Fitting a nanobody to a halobacterial dehydrogenase

An arginine juts from a helix on this target, a short-chain dehydrogenase/reductase (SDR) from Halobacteria, with another arginine a turn away and hydrophobic side chains close by. All the structures and binding effects here were predicted, and none is an experimental finding.

The target sequence: MRSDSTAVVTGGGRGIGQAIAVELAKDGADVVLAGIDEGGMEETVSLIESEGQRAIDQYTDLKHYESVQSSIDTALEEFESIDILVNNAGIAGPTASCEEVSVEEWDDTIDVNLRGPFFACKEVLPVMKAQQYGRIVNVASVTGKRPLEQRTPYAATKMGLIGFTRTLAAEVGEYNINVNAICPGSVDGPRIRRVFEQKAESTGQSYEDVRQAAESESPRGELVEREDIAELAAFLCSDESERITGQDLNVSAGKVMY

The starting nanobody: QVQLQESGGGLVQPGGSLRLSCTASESIDDFDSVGWYRQISGKERELVARINLNSNSTDYSDSVKGRFTITRDNTKNTVYLQMNSLKRGDTAVYYCNANLEYEFGLAFIWGQGTQVTVSS

Modelled complex:
Amino acid sequence: MRSDSTAVVTGGGRGIGQAIAVELAKDGADVVLAGIDEGGMEETVSLIESEGQRAIDQYTDLKHYESVQSSIDTALEEFESIDILVNNAGIAGPTASCEEVSVEEWDDTIDVNLRGPFFACKEVLPVMKAQQYGRIVNVASVTGKRPLEQRTPYAATKMGLIGFTRTLAAEVGEYNINVNAICPGSVDGPRIRRVFEQKAESTGQSYEDVRQAAESESPRGELVEREDIAELAAFLCSDESERITGQDLNVSAGKVMY
Amino acid sequence: QVQLQESGGGLVQPGGSLRLSCTASESIDDFDSVGWYRQISGKERELVARINLNSNSTDYSDSVKGRFTITRDNTKNTVYLQMNSLKRGDTAVYYCNANLEYEFGLAFIWGQGTQVTVSS
């Protein structure tokens, strides 16, 4: 990673985004947190500062271009460069048969998961081109590479991010800008554990049996940790990965190999 | 383990206002959405309003658009339903719901409900 790097991380208030933001700080980046989770972003700021780096949080509604534009302008005023962009913010979207998905829920999912990353890239790329340096990481998913019934909006956006990643990488490689996607599988954390608890209750299975069934879906017999995602993101933002661009890298404990 | 507690229901005249509150026993930041459903006597439970916790987008049934507003206060783990221009047809038990949609399953939490009665 370049000395004195500045990173913009969307959805950095908790989960994978927080882990990525902290890992980048451990590698010497100052961080701008862009999102709607103000309390979680304050926590992430404290974690980054404990690593000896600067951080600011900026309320950013990815559905609105002007909100993204304002956040990027603030980042430039504070740090004068943007070396890293991590598009991590996202929503799950509805769970329903495709014909039962409302237009509003479809639009909301597209706006956050796909239009938001486009807005952020649109604002950051002129800066990165002038710098002749950039690292963009899009957090996609294994969903869409493998089907997930009742999740068509989510799957569409996550596969759309892969196509976006490949095309943008081809456009900007000449400016020393890398663009990659990370495709997580099932990541351990409070969210997945709540789902395990409810499934155990509703089916009469033990929590451990429900969890073990999910774990056995991969060759490693384990869920992914948010730190696994964060370490790969930091590597893709480093000088050690200079010639890795346009890729969509799975972190799924082997559940998805393509 | 997370419990949802509704409050703010009661008797109100047509054209009046009420504000319902739904307070979670612990942080709901890990959930995807919180919403209000209602059950009019003799009918199935229907969506009234929902807010996505990760986008702040809101969704309203047609029957309440322009009259009801859903908002949240993360500092209090609370979601509100401001109900204006109430009509007799709004009489129902109102339930708070939180849901979490994950790659391989769903989790749902329901409150116990609060009665709203619109009558003169």
């Amino acid at each position: 990673m370049r000395s004195d790097s500045t990173a913009v991380v969307t959805g950095g208030g908790r989960g994978i985004g927080q882990a990525i933001a902290v890992e980048l700080a451990k590698d010497g980046a100052d961080v701008v947190l862009a999102g709607i989770d103000e309390g979680g972003m304050e926590e992430t700021v404290s974690l980054i500062e404990s690593e000896g780096q600067r951080a600011i949080d900026q309320y950013t509604d990815l559905k609105h271009y002007e909100s993204v534009q304002s956040s990027i302008d603030t980042a430039l005023e504070e740090f004068e460069s943007i070396d890293i962009l991590v598009n991590n913010a996202g929503i799950a979207g509805p769970t329903a048969s495709c014909e039962e998905v409302s237009v509003e829920e479809w639009d909301d999912t597209i706006d956050v998961n796909l239009r938001g990353p486009f807005f952020a890239c649109k604002e950051v790329l002129p800066v990165m081109k002038a710098q002749q340096y950039g690292r963009i990481v899009n957090v996609a998913s294994v969903t869409g590479k493998r089907p997930l019934e009742q999740r068509t909006p989510y799957a569409a956006t996550k596969m759309g991010l892969i196509g976006f990643t490949r095309t943008l990488a081809a456009e900007v490689g000449e400016y020393n800008i890398n663009v990659n996607a990370i495709c997580p599988g099932s990541v351990d954390g409070p969210r997945i554990r709540r789902v395990f608890e409810q499934k155990a209750e509703s089916t009469g299975q033990s929590y451990e049996d429900v969890r073990q069934a999910a774990e056995s879906e991969s060759p490693r017999g384990e869920l992914v940790e948010r730190e696994d995602i964060a370490e790969l993101a930091a590597f893709l933002c480093s000088d050690e990965s200079e010639r890795i661009t346009g890729q969509d890298l799975n972190v799924s404990a082997g559940k998805v190999m393509y | 383990q997370v419990q949802l507690q509704e409050s703010g229901g009661g008797l109100v005249q047509p054209g009046g206002s009420l504000r319902l509150s739904c307070t979670a026993s612990e942080s709901i930041d890990d959930f995807d959405s919180v919403g209000w459903y209602r059950q009019i006597s003799g009918k199935e439970r229907e969506l009234v309003a929902r807010i996505n916790l990760n986008s702040n987008s809101t969704d309203y049934s047609d029957s309440v658009k322009g009259r009801f507003t859903i908002t949240r206060d993360n500092t209090k783990n609370t979601v509100y339903l401001q109900m204006n221009s109430l009509k007799r047809g709004d009489t129902a038990v109102y339930y708070c719901n939180a849901n979490l949609e994950y790659e391989f399953g769903l989790a749902f939490i329901w409150g116990q409900g609060t009665q709203v009665t619109v009558s003169s």

That arginine was Arg194, and its neighbor Arg191. Numbering is sequential along each chain, without an antibody scheme. Mutations were always in the binder, while three-letter names belong to the target unless marked otherwise. Each variant was built on the incumbent, the best design so far.

We began with asparagine 52 to histidine, leucine 100 to threonine and glycine 105 to leucine. The asparagine had rested on Ile91 and the leucine on Arg191 and Arg194, while the glycine grazed Val195. The model said these mutations greatly weakened the interface. Leucine 105 reached Val195 and Phe196, but the histidine found no steady partner. Threonine hydrogen-bonded to Arg194 instead of packing on it, and binder Asp30 lost its salt bridge there, so disruption around that arginine was a plausible cause.

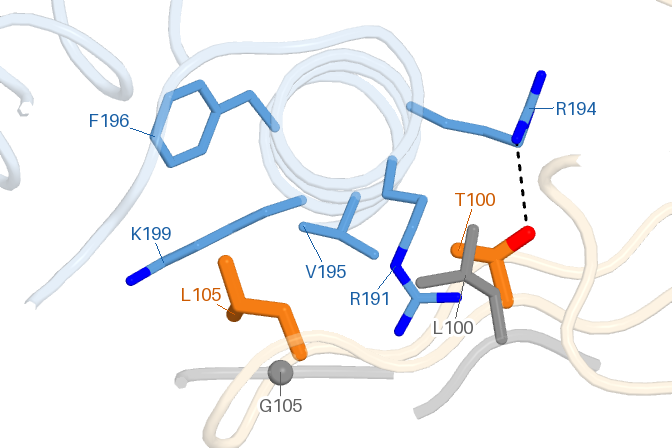
Leucine 100 to threonine and glycine 105 to leucine near Arg191, Arg194, Val195 and Phe196, with old side chains gray, new ones orange and target residues blue. Each close-up shows one of several predicted models, with close polar atoms joined by dashes; the text goes by what most predictions agree on, which may be fewer bonds.

Next came aspartate 29 to phenylalanine and aspartate 30 to glutamate, in CDR1. The first had made a backbone hydrogen bond to Arg14 but sat near the like-charged Asp37. The second had touched Pro190 and Arg191 and paired with Arg194. This variant was predicted to bind more tightly than the incumbent, and it took over. Phenylalanine kept the backbone bond and packed on Arg14, Ile36 and Asp37, probably replacing repulsion with useful contact. Glutamate preserved the Arg194 salt bridge, and binder Glu26 joined in.

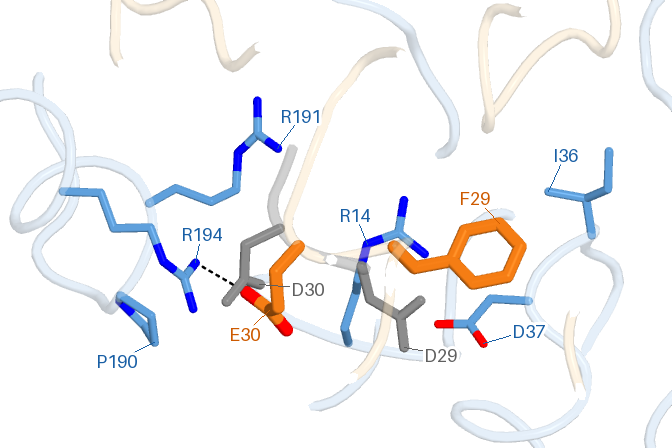
Aspartate 29 to phenylalanine and aspartate 30 to glutamate, with Arg14, Ile36, Asp37 and Arg194.

Then we had asparagine 54 to isoleucine and phenylalanine 104 to glycine. The asparagine had hydrogen-bonded to Arg14, and the ring had lain against Ser186, Ile192, Phe196, Ala214 and Glu217. Following these mutations, predicted binding was stronger, and both were kept. Isoleucine settled on the hydrophobic Ile36 and Ile91. Glycine barely met the target, but binder Glu101 gained a salt bridge to Arg151, so perhaps shedding the ring let CDR3 reseat.

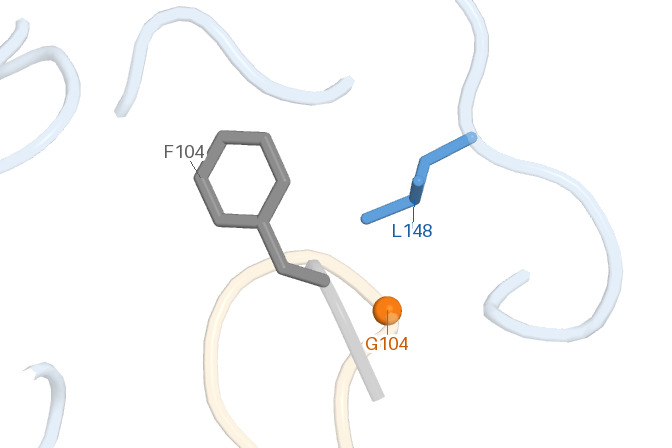
Phenylalanine 104 to glycine near Leu148, with the old binder laid onto the new pose.

Serine 57 to glycine was paired with tyrosine 102 to tryptophan. The serine had hydrogen-bonded to Lys63 and Asp108, while the tyrosine had bonded to the backbone of Val187 and packed on Ile192. The model said the interface became much weaker. Tryptophan spread across Ile192, Val195 and Phe196, but the hydrogen bonds of both old residues vanished. Extra greasy contact apparently could not replace two well-placed hydroxyls.

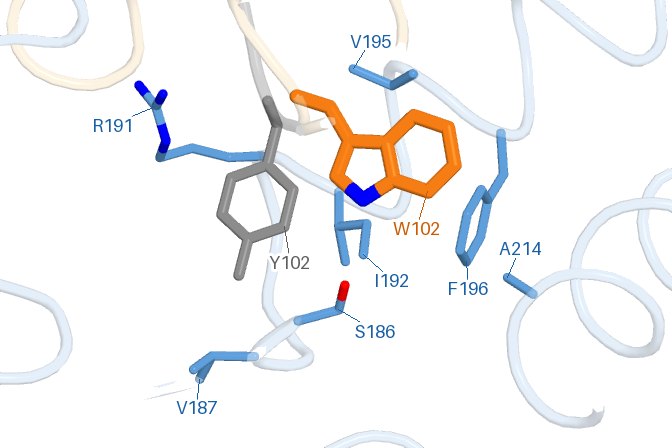
Tyrosine 102 to tryptophan, with Val187, Ile192, Val195 and Phe196.

The next variant combined valine 34 to methionine, asparagine 52 to histidine and glycine 105 to leucine. The valine had no steady target contact, the asparagine now only brushed Ile91 and Asp108, and the glycine skimmed Val195. This design was expected to bind more tightly, and it became the incumbent. Methionine and histidine made little or no contact, whereas leucine covered Val195, Phe196 and Lys199, the likeliest source of gain. The histidine and leucine had also appeared in the first variant, which cast suspicion on its threonine, although the backgrounds differed.

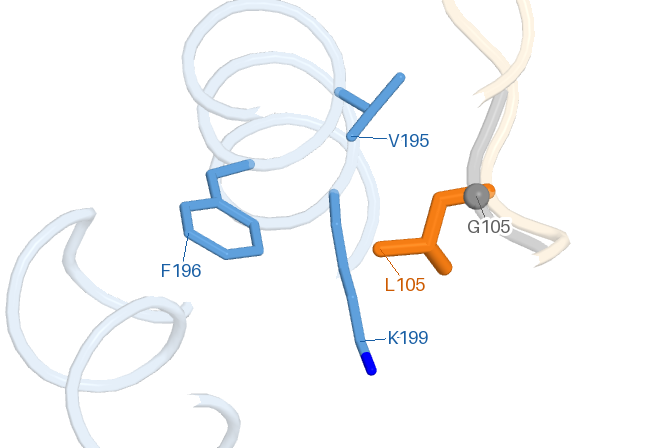
Glycine 105 to leucine, with Val195, Phe196 and Lys199.

Isoleucine 54 to asparagine came with glycine 104 to aspartate. The isoleucine had packed on Ile36 and Ile91, and the glycine had lightly touched Leu148 and Arg151. With these mutations, the binder was expected to bind more weakly. Asparagine recovered its bond to Arg14 but gave up the packing, and aspartate found no charged partner. The salt bridges from binder Glu30 and Glu101 also disappeared, so either site could have been responsible.

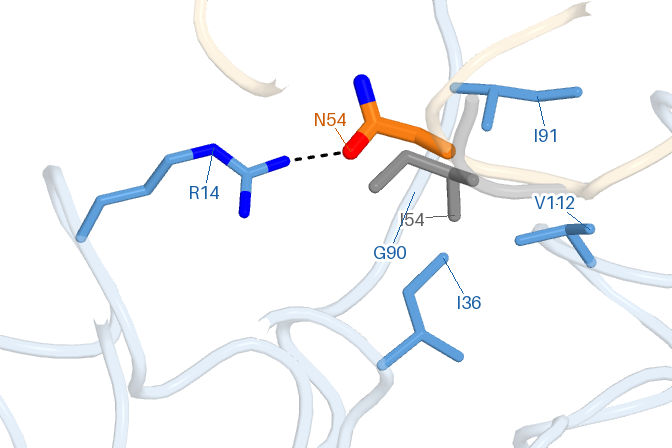
Isoleucine 54 to asparagine, with Arg14, Ile36 and Ile91.

We then saw phenylalanine 29 to tryptophan, serine 55 to aspartate and leucine 106 to threonine. The ring had covered Arg14, Ile36 and Asp37, the serine had bonded to Lys63 and Asp108, and the leucine had leaned on Thr95. The modelled interface weakened sharply. Tryptophan kept the ring's contacts and added a hydrogen bond to Asp37, while threonine largely withdrew. Aspartate paired with Lys63 but faced Asp108, and binder Ser57 lost its bond to Lys63. An acid probably suited this mixed-charge patch poorly.

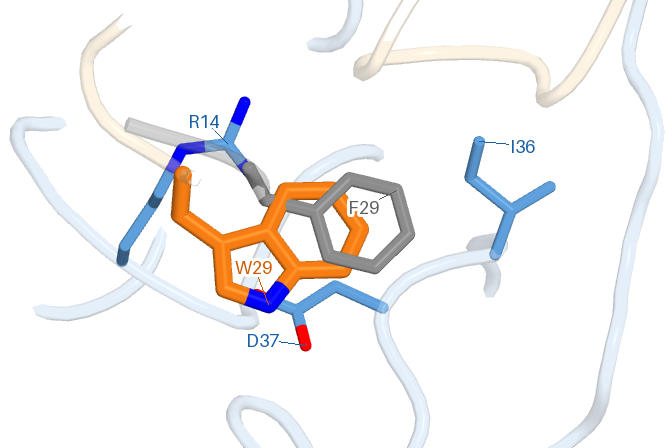
Phenylalanine 29 to tryptophan, with Arg14, Ile36 and Asp37.

Glutamate 26 to asparagine and aspartate 32 to asparagine changed residues that had formed salt bridges with Arg194 and Arg191, respectively. This variant was predicted to bind less tightly than the incumbent. Position 26 lost steady contact, and position 32 held Arg191 by just a hydrogen bond. Neutral amides were presumably poorer partners than acids for these arginines.

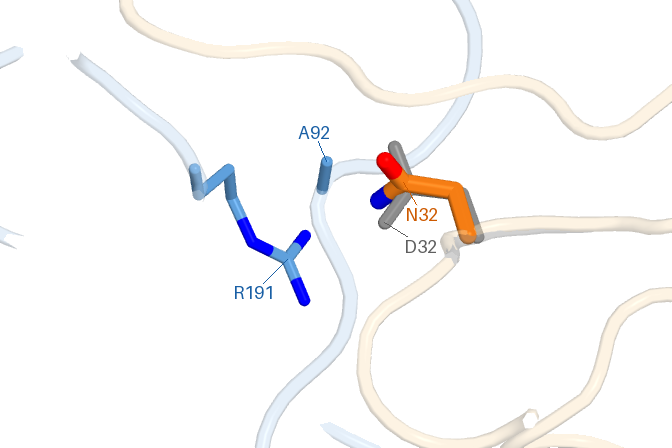
Aspartate 32 to asparagine, with Ala92 and Arg191.

Next were aspartate 32 to tryptophan, glutamate 101 to arginine and alanine 107 to isoleucine. The acids had paired with Arg191 and Arg151, and the alanine had nestled against Arg194, Val195 and Gln198. Following these mutations, predicted binding fell steeply. The model could not place the binder with confidence, so there were no new contacts to interpret. Removing two acids and bringing a positive charge toward arginines was a reasonable suspect.

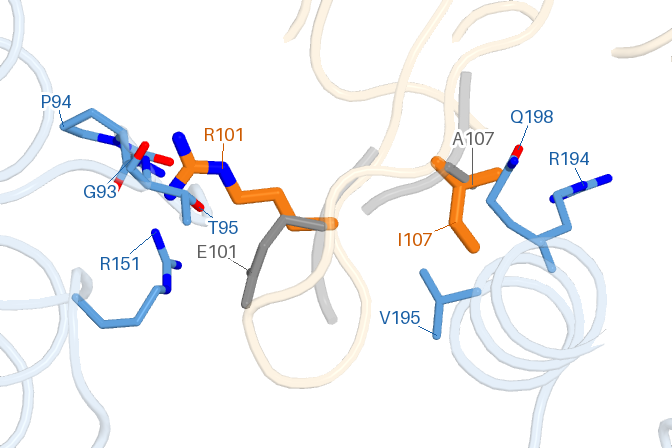
Glutamate 101 to arginine and alanine 107 to isoleucine near Arg151, Arg194, Val195 and Gln198, with the variant laid onto the earlier design's pose.

Alanine 107 to isoleucine returned alongside serine 57 to asparagine. The alanine had sat against the Arg194 helix, and the serine had linked Lys63 and Asp108. The model said the pair weakened the interface. Asparagine touched Asp108 without either hydrogen bond. Isoleucine lost Arg194, and binder Glu103 lost a salt bridge to Lys255, hinting that the added bulk displaced CDR3.

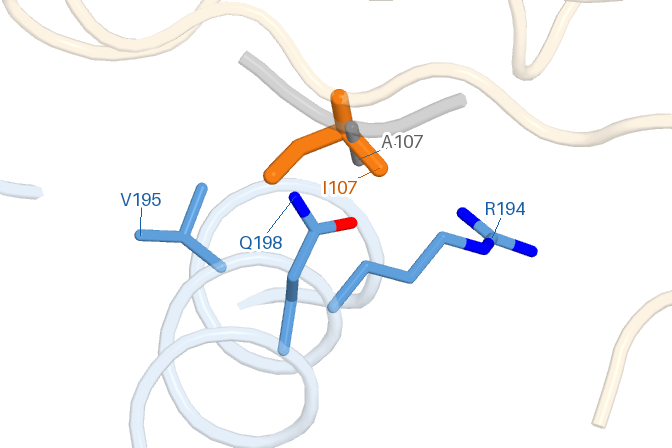
Alanine 107 to isoleucine, with Arg194, Val195 and Gln198.

Glutamate 26 to aspartate and glutamate 30 to phenylalanine altered both salt-bridge partners of Arg194. This variant was expected to bind about as tightly as the incumbent, which stayed. The shorter acid made no steady contact, but the ring packed on Pro190, Arg191 and Arg194, and its backbone bonded to Arg191. Arginine offers flat and aliphatic surfaces as well as charge, so packing may have compensated for the lost pairs.

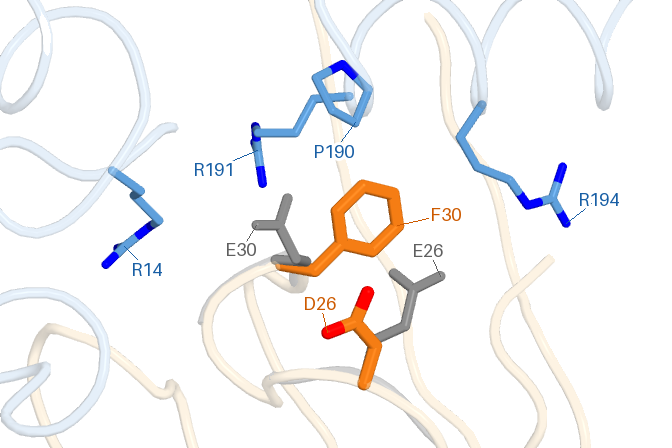
Glutamate 30 to phenylalanine and glutamate 26 to aspartate, with Pro190, Arg191 and Arg194.

Then came histidine 52 to asparagine, isoleucine 54 to leucine and leucine 105 to glutamine. The histidine had grazed Asp108, the isoleucine had touched Ile36 and Ile91, and the leucine had spanned Val195, Phe196 and Lys199. Afterward, the binder was predicted to bind about as strongly as before, and the incumbent remained. Position 52 stayed marginal, leucine retained Ile91, and glutamine retained Val195. Partial coverage of those patches seemed to suffice.

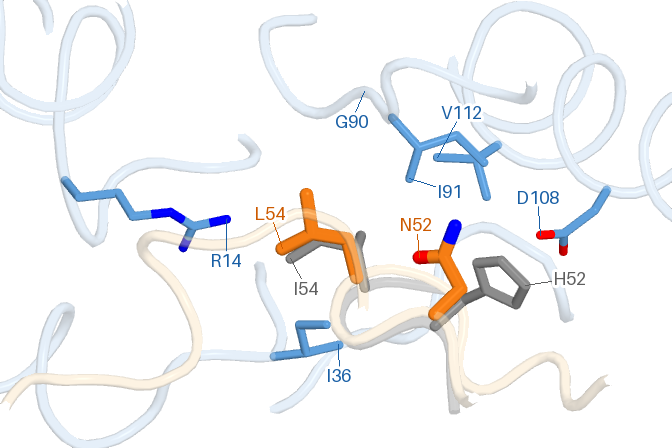
Isoleucine 54 to leucine and histidine 52 to asparagine, with Ile36, Ile91 and Asp108.

Glutamate 101 to aspartate was joined by leucine 105 to glycine. The glutamate had paired with Arg151, and the leucine had covered Val195, Phe196 and Lys199. The computed interface became weaker. Aspartate kept the salt bridge and added a hydrogen bond to Thr95, whereas glycine scarcely reached Val195, and binder Tyr102 lost that valine too. Uncovering the hydrophobic patch was the more likely cost.

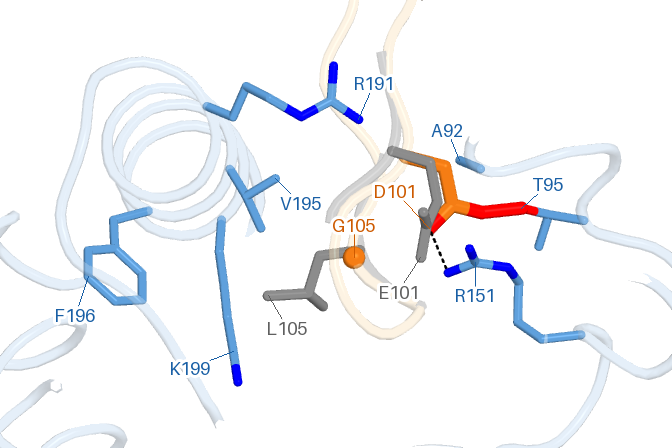
Glutamate 101 to aspartate and leucine 105 to glycine, with Thr95, Arg151, Val195 and Phe196.

Another variant carried glutamate 26 to leucine, isoleucine 54 to glutamine and glycine 104 to isoleucine. The glutamate had paired with Arg194, the isoleucine had rested on Ile36 and Ile91, and the glycine had brushed Leu148 and Arg151. The variant was predicted to bind far less tightly than the incumbent. Leucine hardly touched Arg194, and glutamine traded Ile36 for a bond to Arg14. The new isoleucine made only glancing contacts, and binder Glu101 again lost Arg151, suggesting that a side chain at 104 unsettled that pairing.

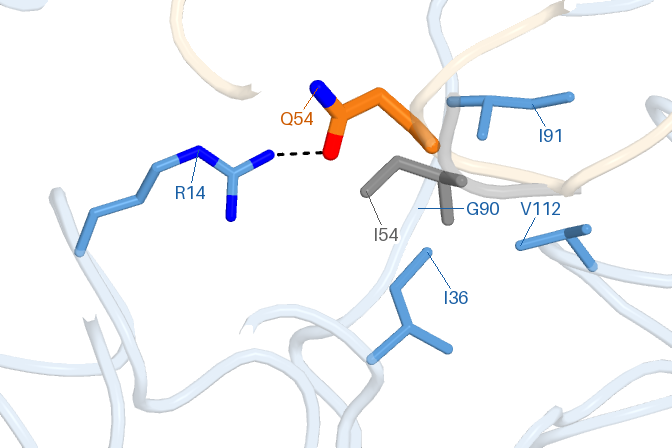
Isoleucine 54 to glutamine, with Arg14, Ile36 and Ile91.

The best design overall was therefore the fifth variant, with a confidently modelled interface and predicted binding far better than at the start. It carried the new binder residues Phe29, Glu30, Met34, His52, Ile54, Gly104 and Leu105.

Its sequence: QVQLQESGGGLVQPGGSLRLSCTASESIFEFDSMGWYRQISGKERELVARIHLISNSTDYSDSVKGRFTITRDNTKNTVYLQMNSLKRGDTAVYYCNANLEYEGLLAFIWGQGTQVTVSS

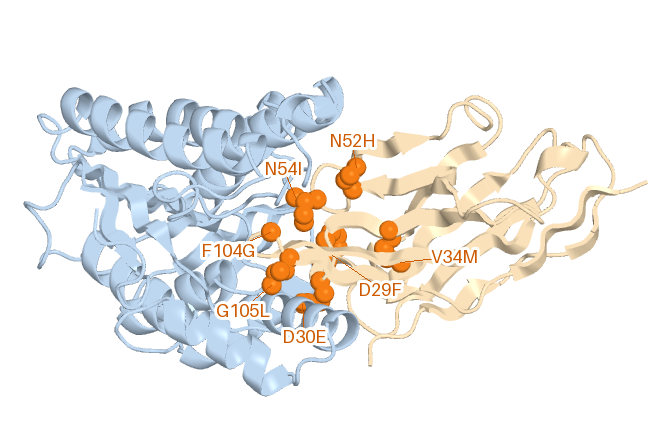
The whole final complex, with the target pale blue, the binder pale orange and side chains that differ from the start as orange spheres.

So what did this target want? Mutations always came in groups, making each preference an inference. The predictions favored binder acids facing the basic residues: position 32 at Arg191, 101 at Arg151, 103 at Lys255, and 26 and 30 at Arg194, although a ring at 30 could apparently stand in for that last pairing.

They also favored phenylalanine at 29 and isoleucine or leucine at 54 on the surface formed by Ile36 and Ile91, leucine at 100 along the arginines, and leucine at 105 over Val195, where glutamine was tolerated. Hydroxyls suited the polar spots, with serines 55 and 57 at Lys63 and Asp108, and tyrosine 102 at the Val187 backbone. Small residues suited 104 and 107, namely glycine and alanine.

The predictions argued against an acid beside Asp37 or Asp108, an amide at 54, a positive charge at 101, and added bulk at the expense of an existing hydrogen bond or salt bridge.